# Fitting a nanobody to the acidic helix of a BON domain

A glutamate on a protein's surface is comfortable in water, and a binder that covers it must replace the hydrogen bonds it loses. The site considered here, on a BON domain-containing protein from Actinomycetota, mixed such acids with greasy side chains along a helix. A nanobody had to accommodate both.

Every structure and outcome below was computed, and none was checked by experiment.

Target sequence: MKGGGPAERGQPDHYLVQHVREALAADPRVGELHVEVTMAGDRVFITGAVPSEERRTVIAAVVEELLPDHEVSNHVTVEPISGVPEVEQLG

Starting nanobody: QVQLQESGGGLVQAGGSLRLSCAASGRTSSVYGMGWFRQAPGKEREFVAAIGLILGRTNYADSVKGRFTISRDNAKNTVYLQMNSLKPEDTAVYYCAAGTSYKNPDSFAYWGQGTQVTVSS

Folding the sequences together gives this model.
Amino acid sequence: MKGGGPAERGQPDHYLVQHVREALAADPRVGELHVEVTMAGDRVFITGAVPSEERRTVIAAVVEELLPDHEVSNHVTVEPISGVPEVEQLG
Amino acid sequence: QVQLQESGGGLVQAGGSLRLSCAASGRTSSVYGMGWFRQAPGKEREFVAAIGLILGRTNYADSVKGRFTISRDNAKNTVYLQMNSLKPEDTAVYYCAAGTSYKNPDSFAYWGQGTQVTVSS
């Protein structure tokens, strides 16, 4: 084990992660399909891909309010739906 | 675009109270945090208080805790700052700010023009 933090320590984090996932699934502004939430200590990480910056932003906003004592790292990427920006920009 | 309109500033004696309001209009569907900053002459702008628009989570500067209360009315797209037990040190221009986070100061992208609060001794 090369100096990385242990990943297998038992913690109640899985209940917090489940709560966050349920809140995200229930929020109509999120509409997420491929978003994962993980925790390590006082940090929460959001990963995955969404079709717009608005979706990326609201996901972090929800998690910040749900978990005020955690540092939120928003690693969600924006992958626009294929063809939409190019079709609108032909000129 | 989001426009912010502050109101409620003025002159008040030390120990008194004021209530500031900030109404947001325009493209508010992407606004998830609103709050207040203030700037006294010769000083840097400083955070006062903010509220999250999803669950109502609040955040306060230590200098105002227990004296100021931020609240929201989501139906009116409005936040309020109730300022009690005012001190001369609270004298400043108060700016409403809005953005995508109630915690991250870099997330406040929209700003009002400011309203003057003057606390006399």
């Amino acid at each position: 084990m090369k100096g990385g933090g242990p990943a297998e320590r038992g913690q109640p984090d899985h209940y917090l992660v489940q709560h966050v996932r349920e809140a995200l699934a229930a929020d109509p502004r999120v509409g997420e399909l491929h978003v994962e939430v993980t925790m390590a200590g006082d940090r929460v990480f959001i990963t995955g891909a969404v079709p717009s910056e608005e979706r990326r932003t609201v996901i972090a906003a929800v998690v910040e309010e749900l978990l005020p004592d955690h540092e939120v790292s928003n690693h969600v990427t924006v992958e626009p739906i294929s063809g939409v920006p190019e079709v609108e920009q032909l000129g | 675009q989001v426009q912010l309109q502050e109101s409620g500033g003025g002159l008040v004696q030390a120990g008194g109270s004021l209530r500031l309001s900030c109404a947001a209009s325009g493209r508010t569907s992407s606004v998830y945090g609103m709050g207040w900053f203030r700037q006294a002459p010769g000083k840097e702008r400083e955070f006062v208080a903010a509220i999250g628009l999803i669950l109502g989570r609040t955040n306060y500067a230590d200098s105002v805790k227990g004296r100021f209360t931020i609240s929201r009315d989501n139906a009116k797209n409005t936040v309020y700052l109730q300022m009690n037990s005012l001190k001369p040190e609270d004298t400043a221009v108060y700016y409403c700010a809005a953005g995508t986070s109630y915690k991250n100061p870099d997330s406040f992208a929209y700003w009002g023009q400011g309203t003057q609060v003057t606390v006399s001794s």

Numbering runs sequentially along each chain, without an antibody numbering scheme. The nanobody's CDR1 loop met the target's T57, V58 and A61, CDR2 wrapped the target's E65 in backbone hydrogen bonds, and CDR3 reached the target's E64 and P68. This design was the first baseline, and all replacements were made in the nanobody.

## G56V/S101N

G56 bonded to the target's E65 through its backbone, and S101 bonded to the target's E64. The design scored far below the baseline and had no reliable docked structure. Branched valine may have strained the CDR2 turn, or asparagine may have been too long for serine's place.

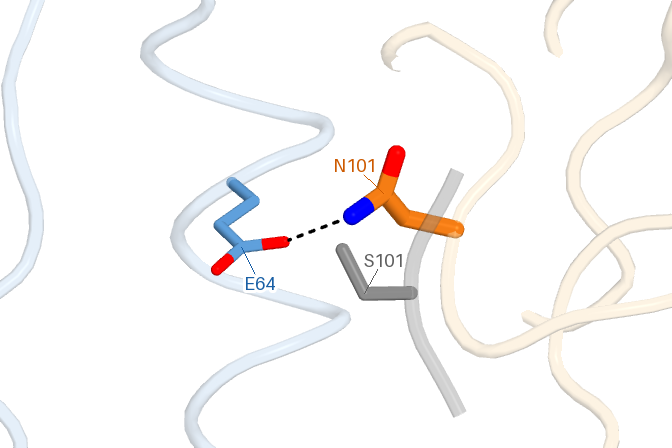
S101N beside the target's E64, with the old side chain gray, the new one orange and target residues blue. Dashes in these pictures mark polar contacts in a single prediction; only those that persist from model to model count as bonds in the text.

## Y32I/L55D/G56R

Y32 covered the target's T57, V58 and A61, while L55 lay against its E65 and L66. Both L55 and G56 made backbone bonds to E65. This was a far poorer predicted binder, with no dependable pose. Aspartate put negative charge on a greasy patch beside a glutamate, one plausible cause among the three replacements.

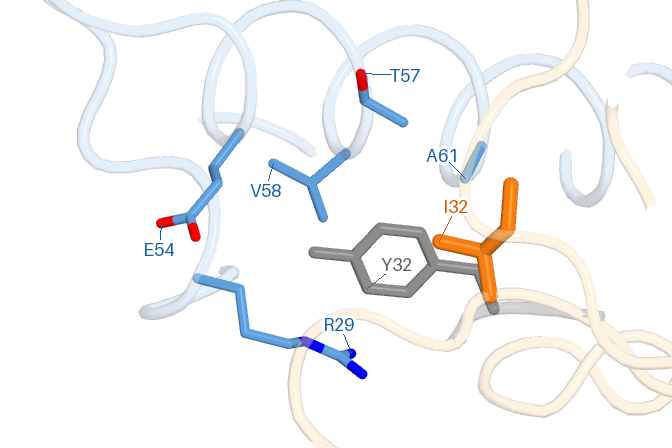
Y32I overlaid on the earlier pose, near the target's T57, V58 and A61.

## Y32H/I54L

Y32 rested on the target's T57, V58 and A61, and I54 on its A61, V62 and E65. The pair was expected to enhance affinity and became the baseline.

H32 kept tyrosine's partners with a smaller ring. L54 held the backbone bond to E65, added one to the target's R29, and nestled against R29, V58, A61 and V62, although the nanobody's T100 lost its contact. Leucine branches farther from the backbone than isoleucine and may have suited this patch better, but neither replacement was tested alone.

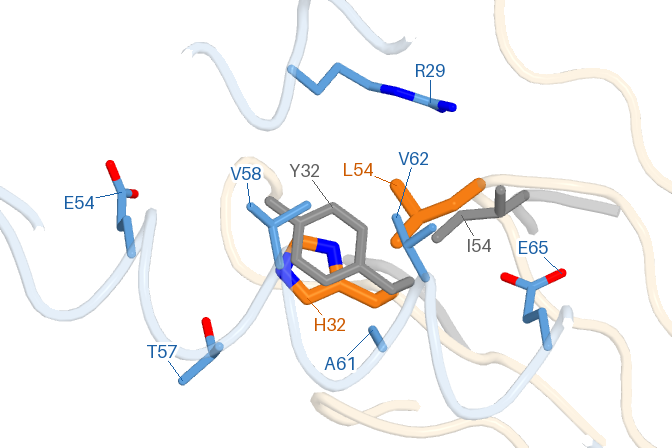
I54L and Y32H among the target's R29, T57, V58, A61, V62 and E65.

## G52D/L55N

G52 only grazed the target's E65, whereas L55 leaned on E65 and L66. A much weaker binder was expected, and no convincing complex emerged. Aspartate probably crowded and repelled E65, while asparagine gave up leucine's hydrophobic surface.

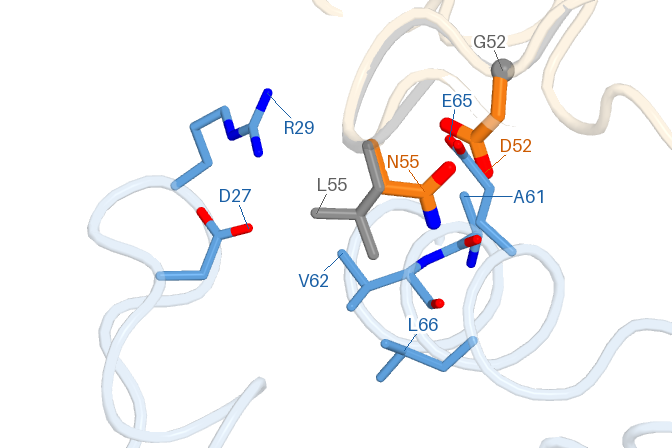
L55N and G52D overlaid on the earlier pose, near the target's E65 and L66.

## L55Y/R57A

L55 touched the target's E65 and L66. R57 lay along the target's E65 and P68 and bonded to E65's backbone. The design scored above the baseline, and both replacements were carried forward.

Y55 kept leucine's contacts, reached the target's V62 and hydrogen-bonded to its D27. A57 retained a backbone bond to E65 but gave up P68. Elsewhere, T100 regained the target's T57 and L54 lost its bond to R29. Tyrosine's greasy ring and polar tip likely suited a hydrophobic patch edged by an acid.

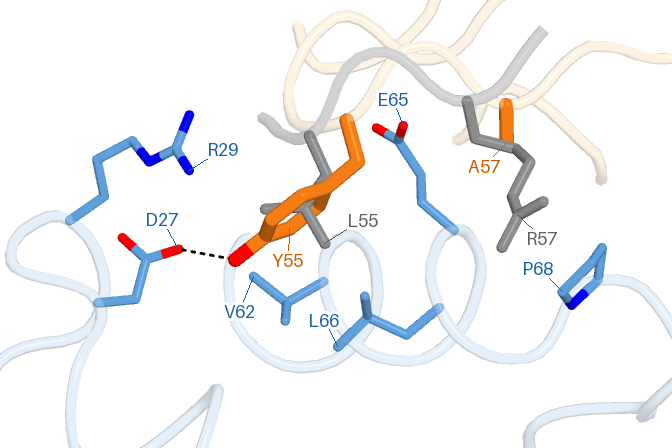
L55Y and R57A with the target's D27, V62, E65, L66 and P68.

## S29I/G52T/Y102M

S29 had no steady partner, G52 brushed the target's E65, and Y102 lay across the target's E64 and E65. These replacements were expected to reduce affinity sharply, and the binding geometry was uncertain. Threonine may have crowded CDR2, and methionine lacked tyrosine's flat ring.

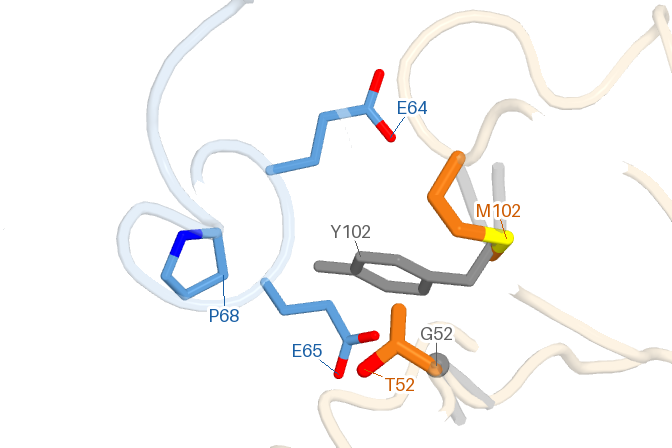
Y102M and G52T overlaid on the earlier pose, near the target's E64, E65 and P68.

## L53P/Y55K

L53 bonded to the target's E65 through its backbone, and Y55 spanned the target's D27, V62 and L66. The result was a much poorer predicted binder without a trustworthy pose. Proline has no amide hydrogen to offer a glutamate, and lysine probably covered the greasy patch poorly.

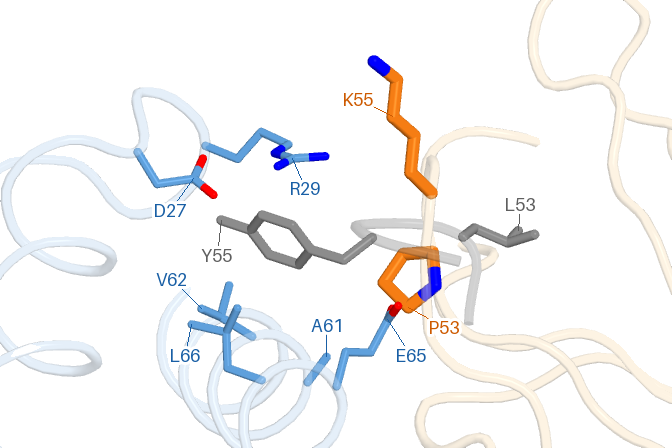
Y55K and L53P overlaid on the earlier pose, near the target's D27, V62, E65 and L66.

## S101G/Y102S

S101 bonded to the target's E64, and Y102 covered E64 and E65. The design fell far below the baseline in predicted binding. Both smaller residues scarcely reached E64. T100 switched from the target's T57 to a bond with E64, but L53 lost its bond to E65 and K103 its bond to the target's P68. Trimming CDR3 apparently loosened neighboring contacts too.

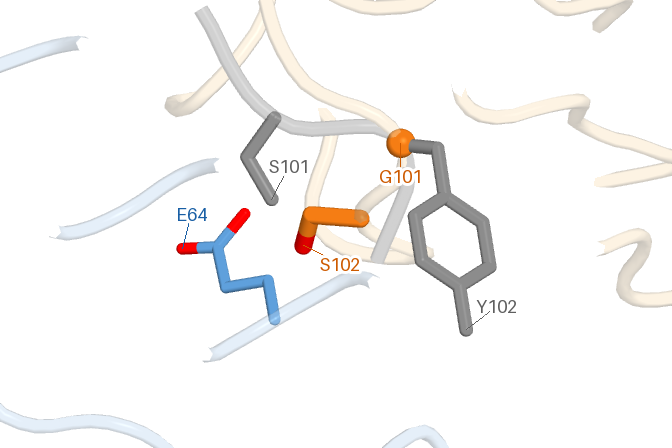
Y102S and S101G near the target's E64, with the old binder overlaid on the new pose.

## G52D/T100A

G52 sat at the fringe of the target's E65, and T100 touched the target's T57. Predicted affinity dropped steeply, leaving no credible pose. Aspartate beside E65 was again a suspect, though alanine's share remained unknown.

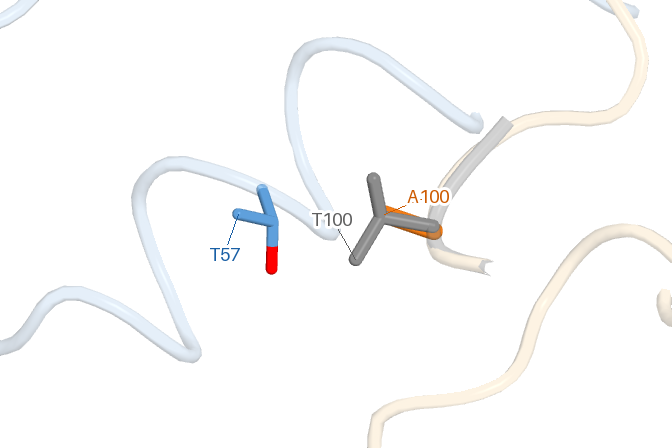
T100A overlaid on the earlier pose, beside the target's T57.

## G56K/Y102N/K103Y

G56 bonded to the target's E65, Y102 rested on E64 and E65, and K103 bonded to the backbone of the target's P68 and H70. The design was expected to be a far weaker binder and could not be placed reliably. Tyrosine probably could not mimic lysine's charged tip among backbone carbonyls, and the ring at 102 was gone too.

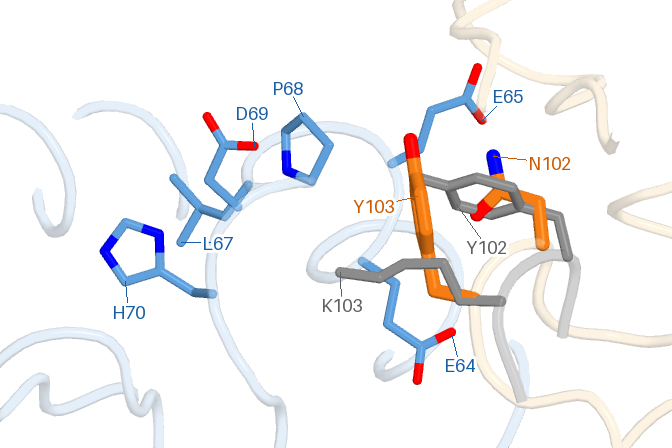
K103Y and Y102N near the target's E64, E65, P68 and H70.

## G52N/S101H

G52 lightly touched the target's E65, and S101 bonded to its E64. The pair scored well below the baseline, with no settled pose. Asparagine is neutral, so any trouble at 52 may have involved size, although bulky histidine could equally have displaced CDR3.

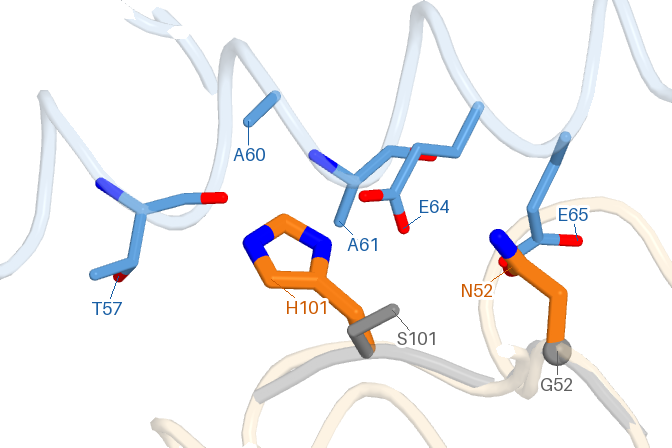
S101H and G52N overlaid on the earlier pose, near the target's A61, E64 and E65.

## H32G/Y102F

H32 contacted the target's V58 and A61, and Y102 its E64 and E65. A large reduction in affinity was expected, and the docking was unresolved. Glycine presumably uncovered the helix, while phenylalanine removed a hydroxyl from polar surroundings.

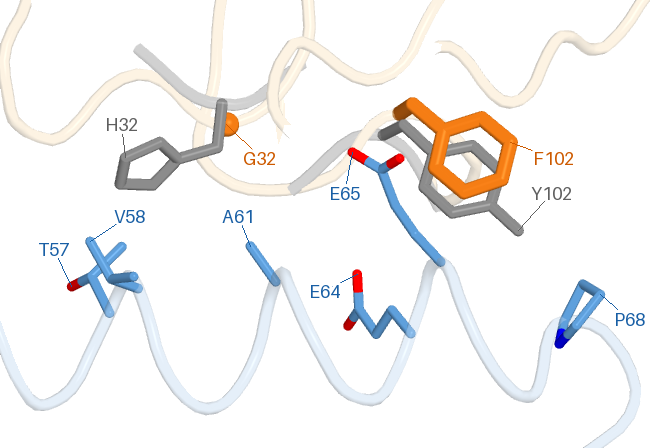
Y102F and H32G with the target's V58, A61, E64 and E65.

## A57R/K103N

A57 touched the target's E65, and K103 bonded to the backbone of its P68 and H70. This was a poorer predicted binder. R57 recovered its original contacts with E65 and P68, but N103 only skimmed the target's E64, and Y102 slipped off that residue. Restoring arginine apparently could not offset losing lysine's reach.

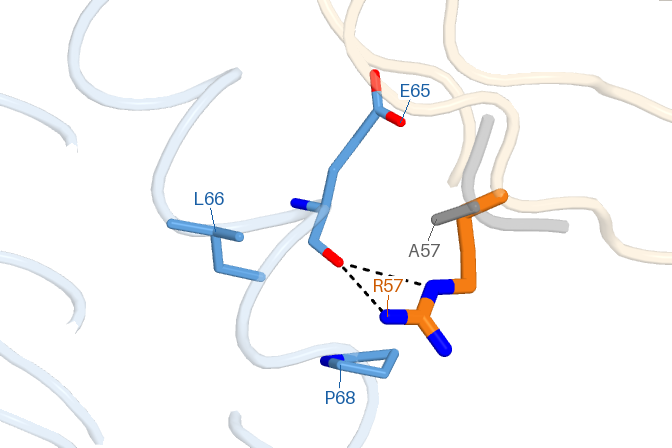
A57R beside the target's E65, L66 and P68.

## Y55N/A57E

Y55 bridged the target's D27 and the V62 and L66 patch, while A57 sat against the target's E65. The design was expected to be a much weaker binder and lacked a believable pose. Asparagine likely left the patch exposed, and glutamate brought like charges together.

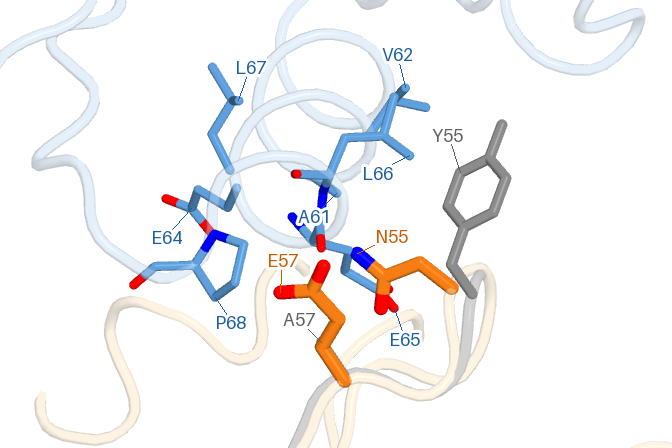
Y55N and A57E overlaid on the earlier pose, near the target's V62, E65 and L66.

## G56D/T100P/D106G

G56 made a backbone bond to the target's E65, T100 touched the target's T57, and D106 had no lasting contact. Together the replacements were expected to enhance affinity, giving a new baseline.

D56 kept the backbone bond, P100 only brushed the target's T57 and A61, and G106 stayed clear. Meanwhile H32 regained T57, L54 bonded to the target's R29 again, and K103 settled against the target's E64. The new side chains' contacts did not explain the gain. Loop shape might: aspartate tolerates some turn geometries typical of glycine, and proline stiffens a backbone.

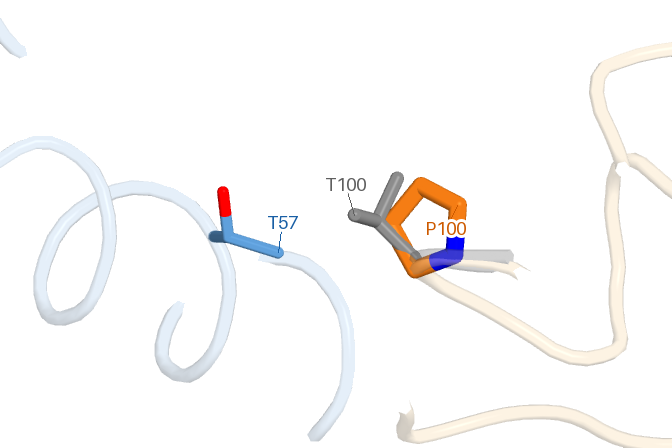
T100P beside the target's T57.

## Y55E/K103R

Y55 touched the target's G4, V62, E65 and L66 and bonded to its D27. K103 bonded to the backbone of the target's L67, P68 and H70. The design scored far below the baseline, with no secure pose. Glutamate between two target acids was probably repelled, and arginine's broader tip may have fitted poorly.

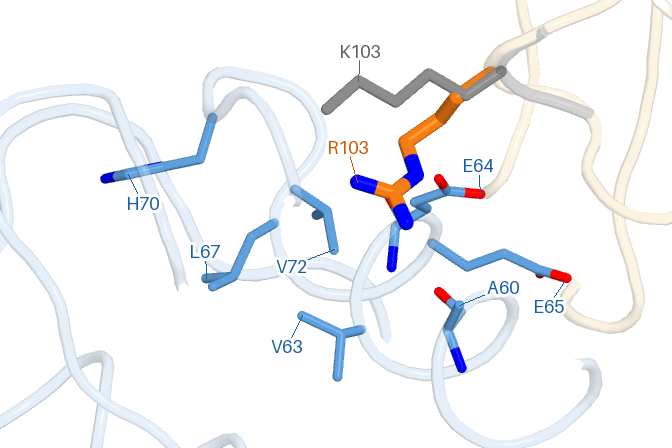
K103R overlaid on the earlier pose, near the target's E64, L67 and H70.

## L53F/Y102F

L53 made a backbone bond to the target's E65, and Y102 rested against that same residue. Predicted binding was much poorer. Yet F53 kept the bond, F102 touched both E64 and E65, and only H32's contact with the target's T57 disappeared. These contacts did not account for so large a drop.

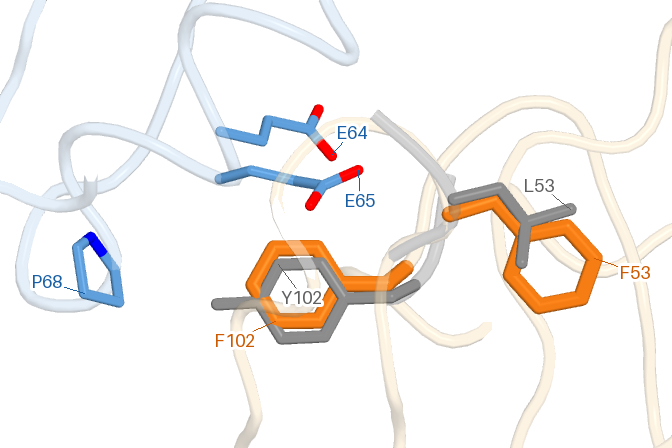
Y102F and L53F near the target's E64, E65 and P68.

## G52E/Y102L

G52 lay just within reach of the target's E65, which Y102 covered. The pair was expected to reduce affinity greatly, and no clear pose was found. Glutamate likely added crowding and repulsion, while leucine offered neither ring nor hydroxyl.

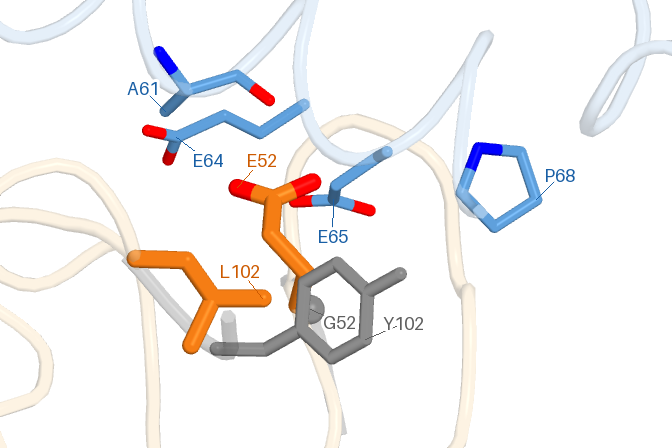
Y102L and G52E overlaid on the earlier pose, near the target's E64 and E65.

## What the predictions favor

The best design carried Y32H/I54L/L55Y/G56D/R57A/T100P/D106G. It was a far better predicted binder than the start, with a confidently modelled interface.

Final nanobody: QVQLQESGGGLVQAGGSLRLSCAASGRTSSVHGMGWFRQAPGKEREFVAAIGLLYDATNYADSVKGRFTISRDNAKNTVYLQMNSLKPEDTAVYYCAAGPSYKNPGSFAYWGQGTQVTVSS

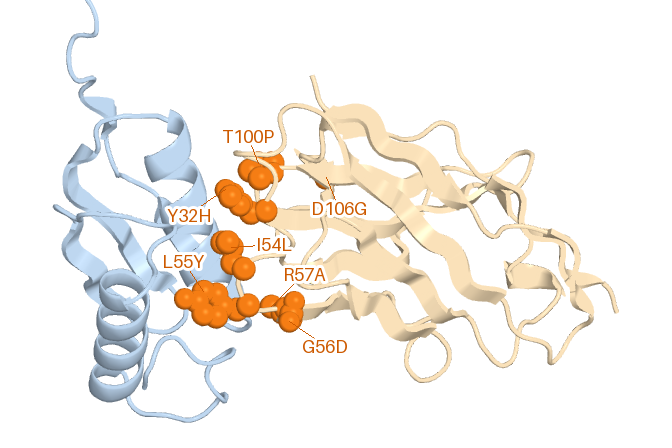
The final complex, with the target pale blue, the binder pale orange and side chains that differ from the start as orange spheres.

The predictions favor a CDR2 whose backbone, from 53 to 56, hydrogen-bonds to the target's E65. Around it, they favor a ring at binder position 32 over the target's T57, V58 and A61, leucine at 54 against V58 and V62, and tyrosine at 55 covering V62 and L66 while reaching D27. Alanine suffices at 57. In CDR3, they favor small, polar S101 at the target's E64, Y102 over E65, and a long lysine at 103 reaching the backbone beyond the helix.

Things to avoid include any side chain at 52, proline at 53, and charged or small polar residues at 55. Every design that replaced S101, Y102 or K103 also scored lower. Charge alone was a poor guide on this acidic site, since the best design held aspartate at 56 and had shed an arginine. All replacements came in groups, so these preferences remain inferences.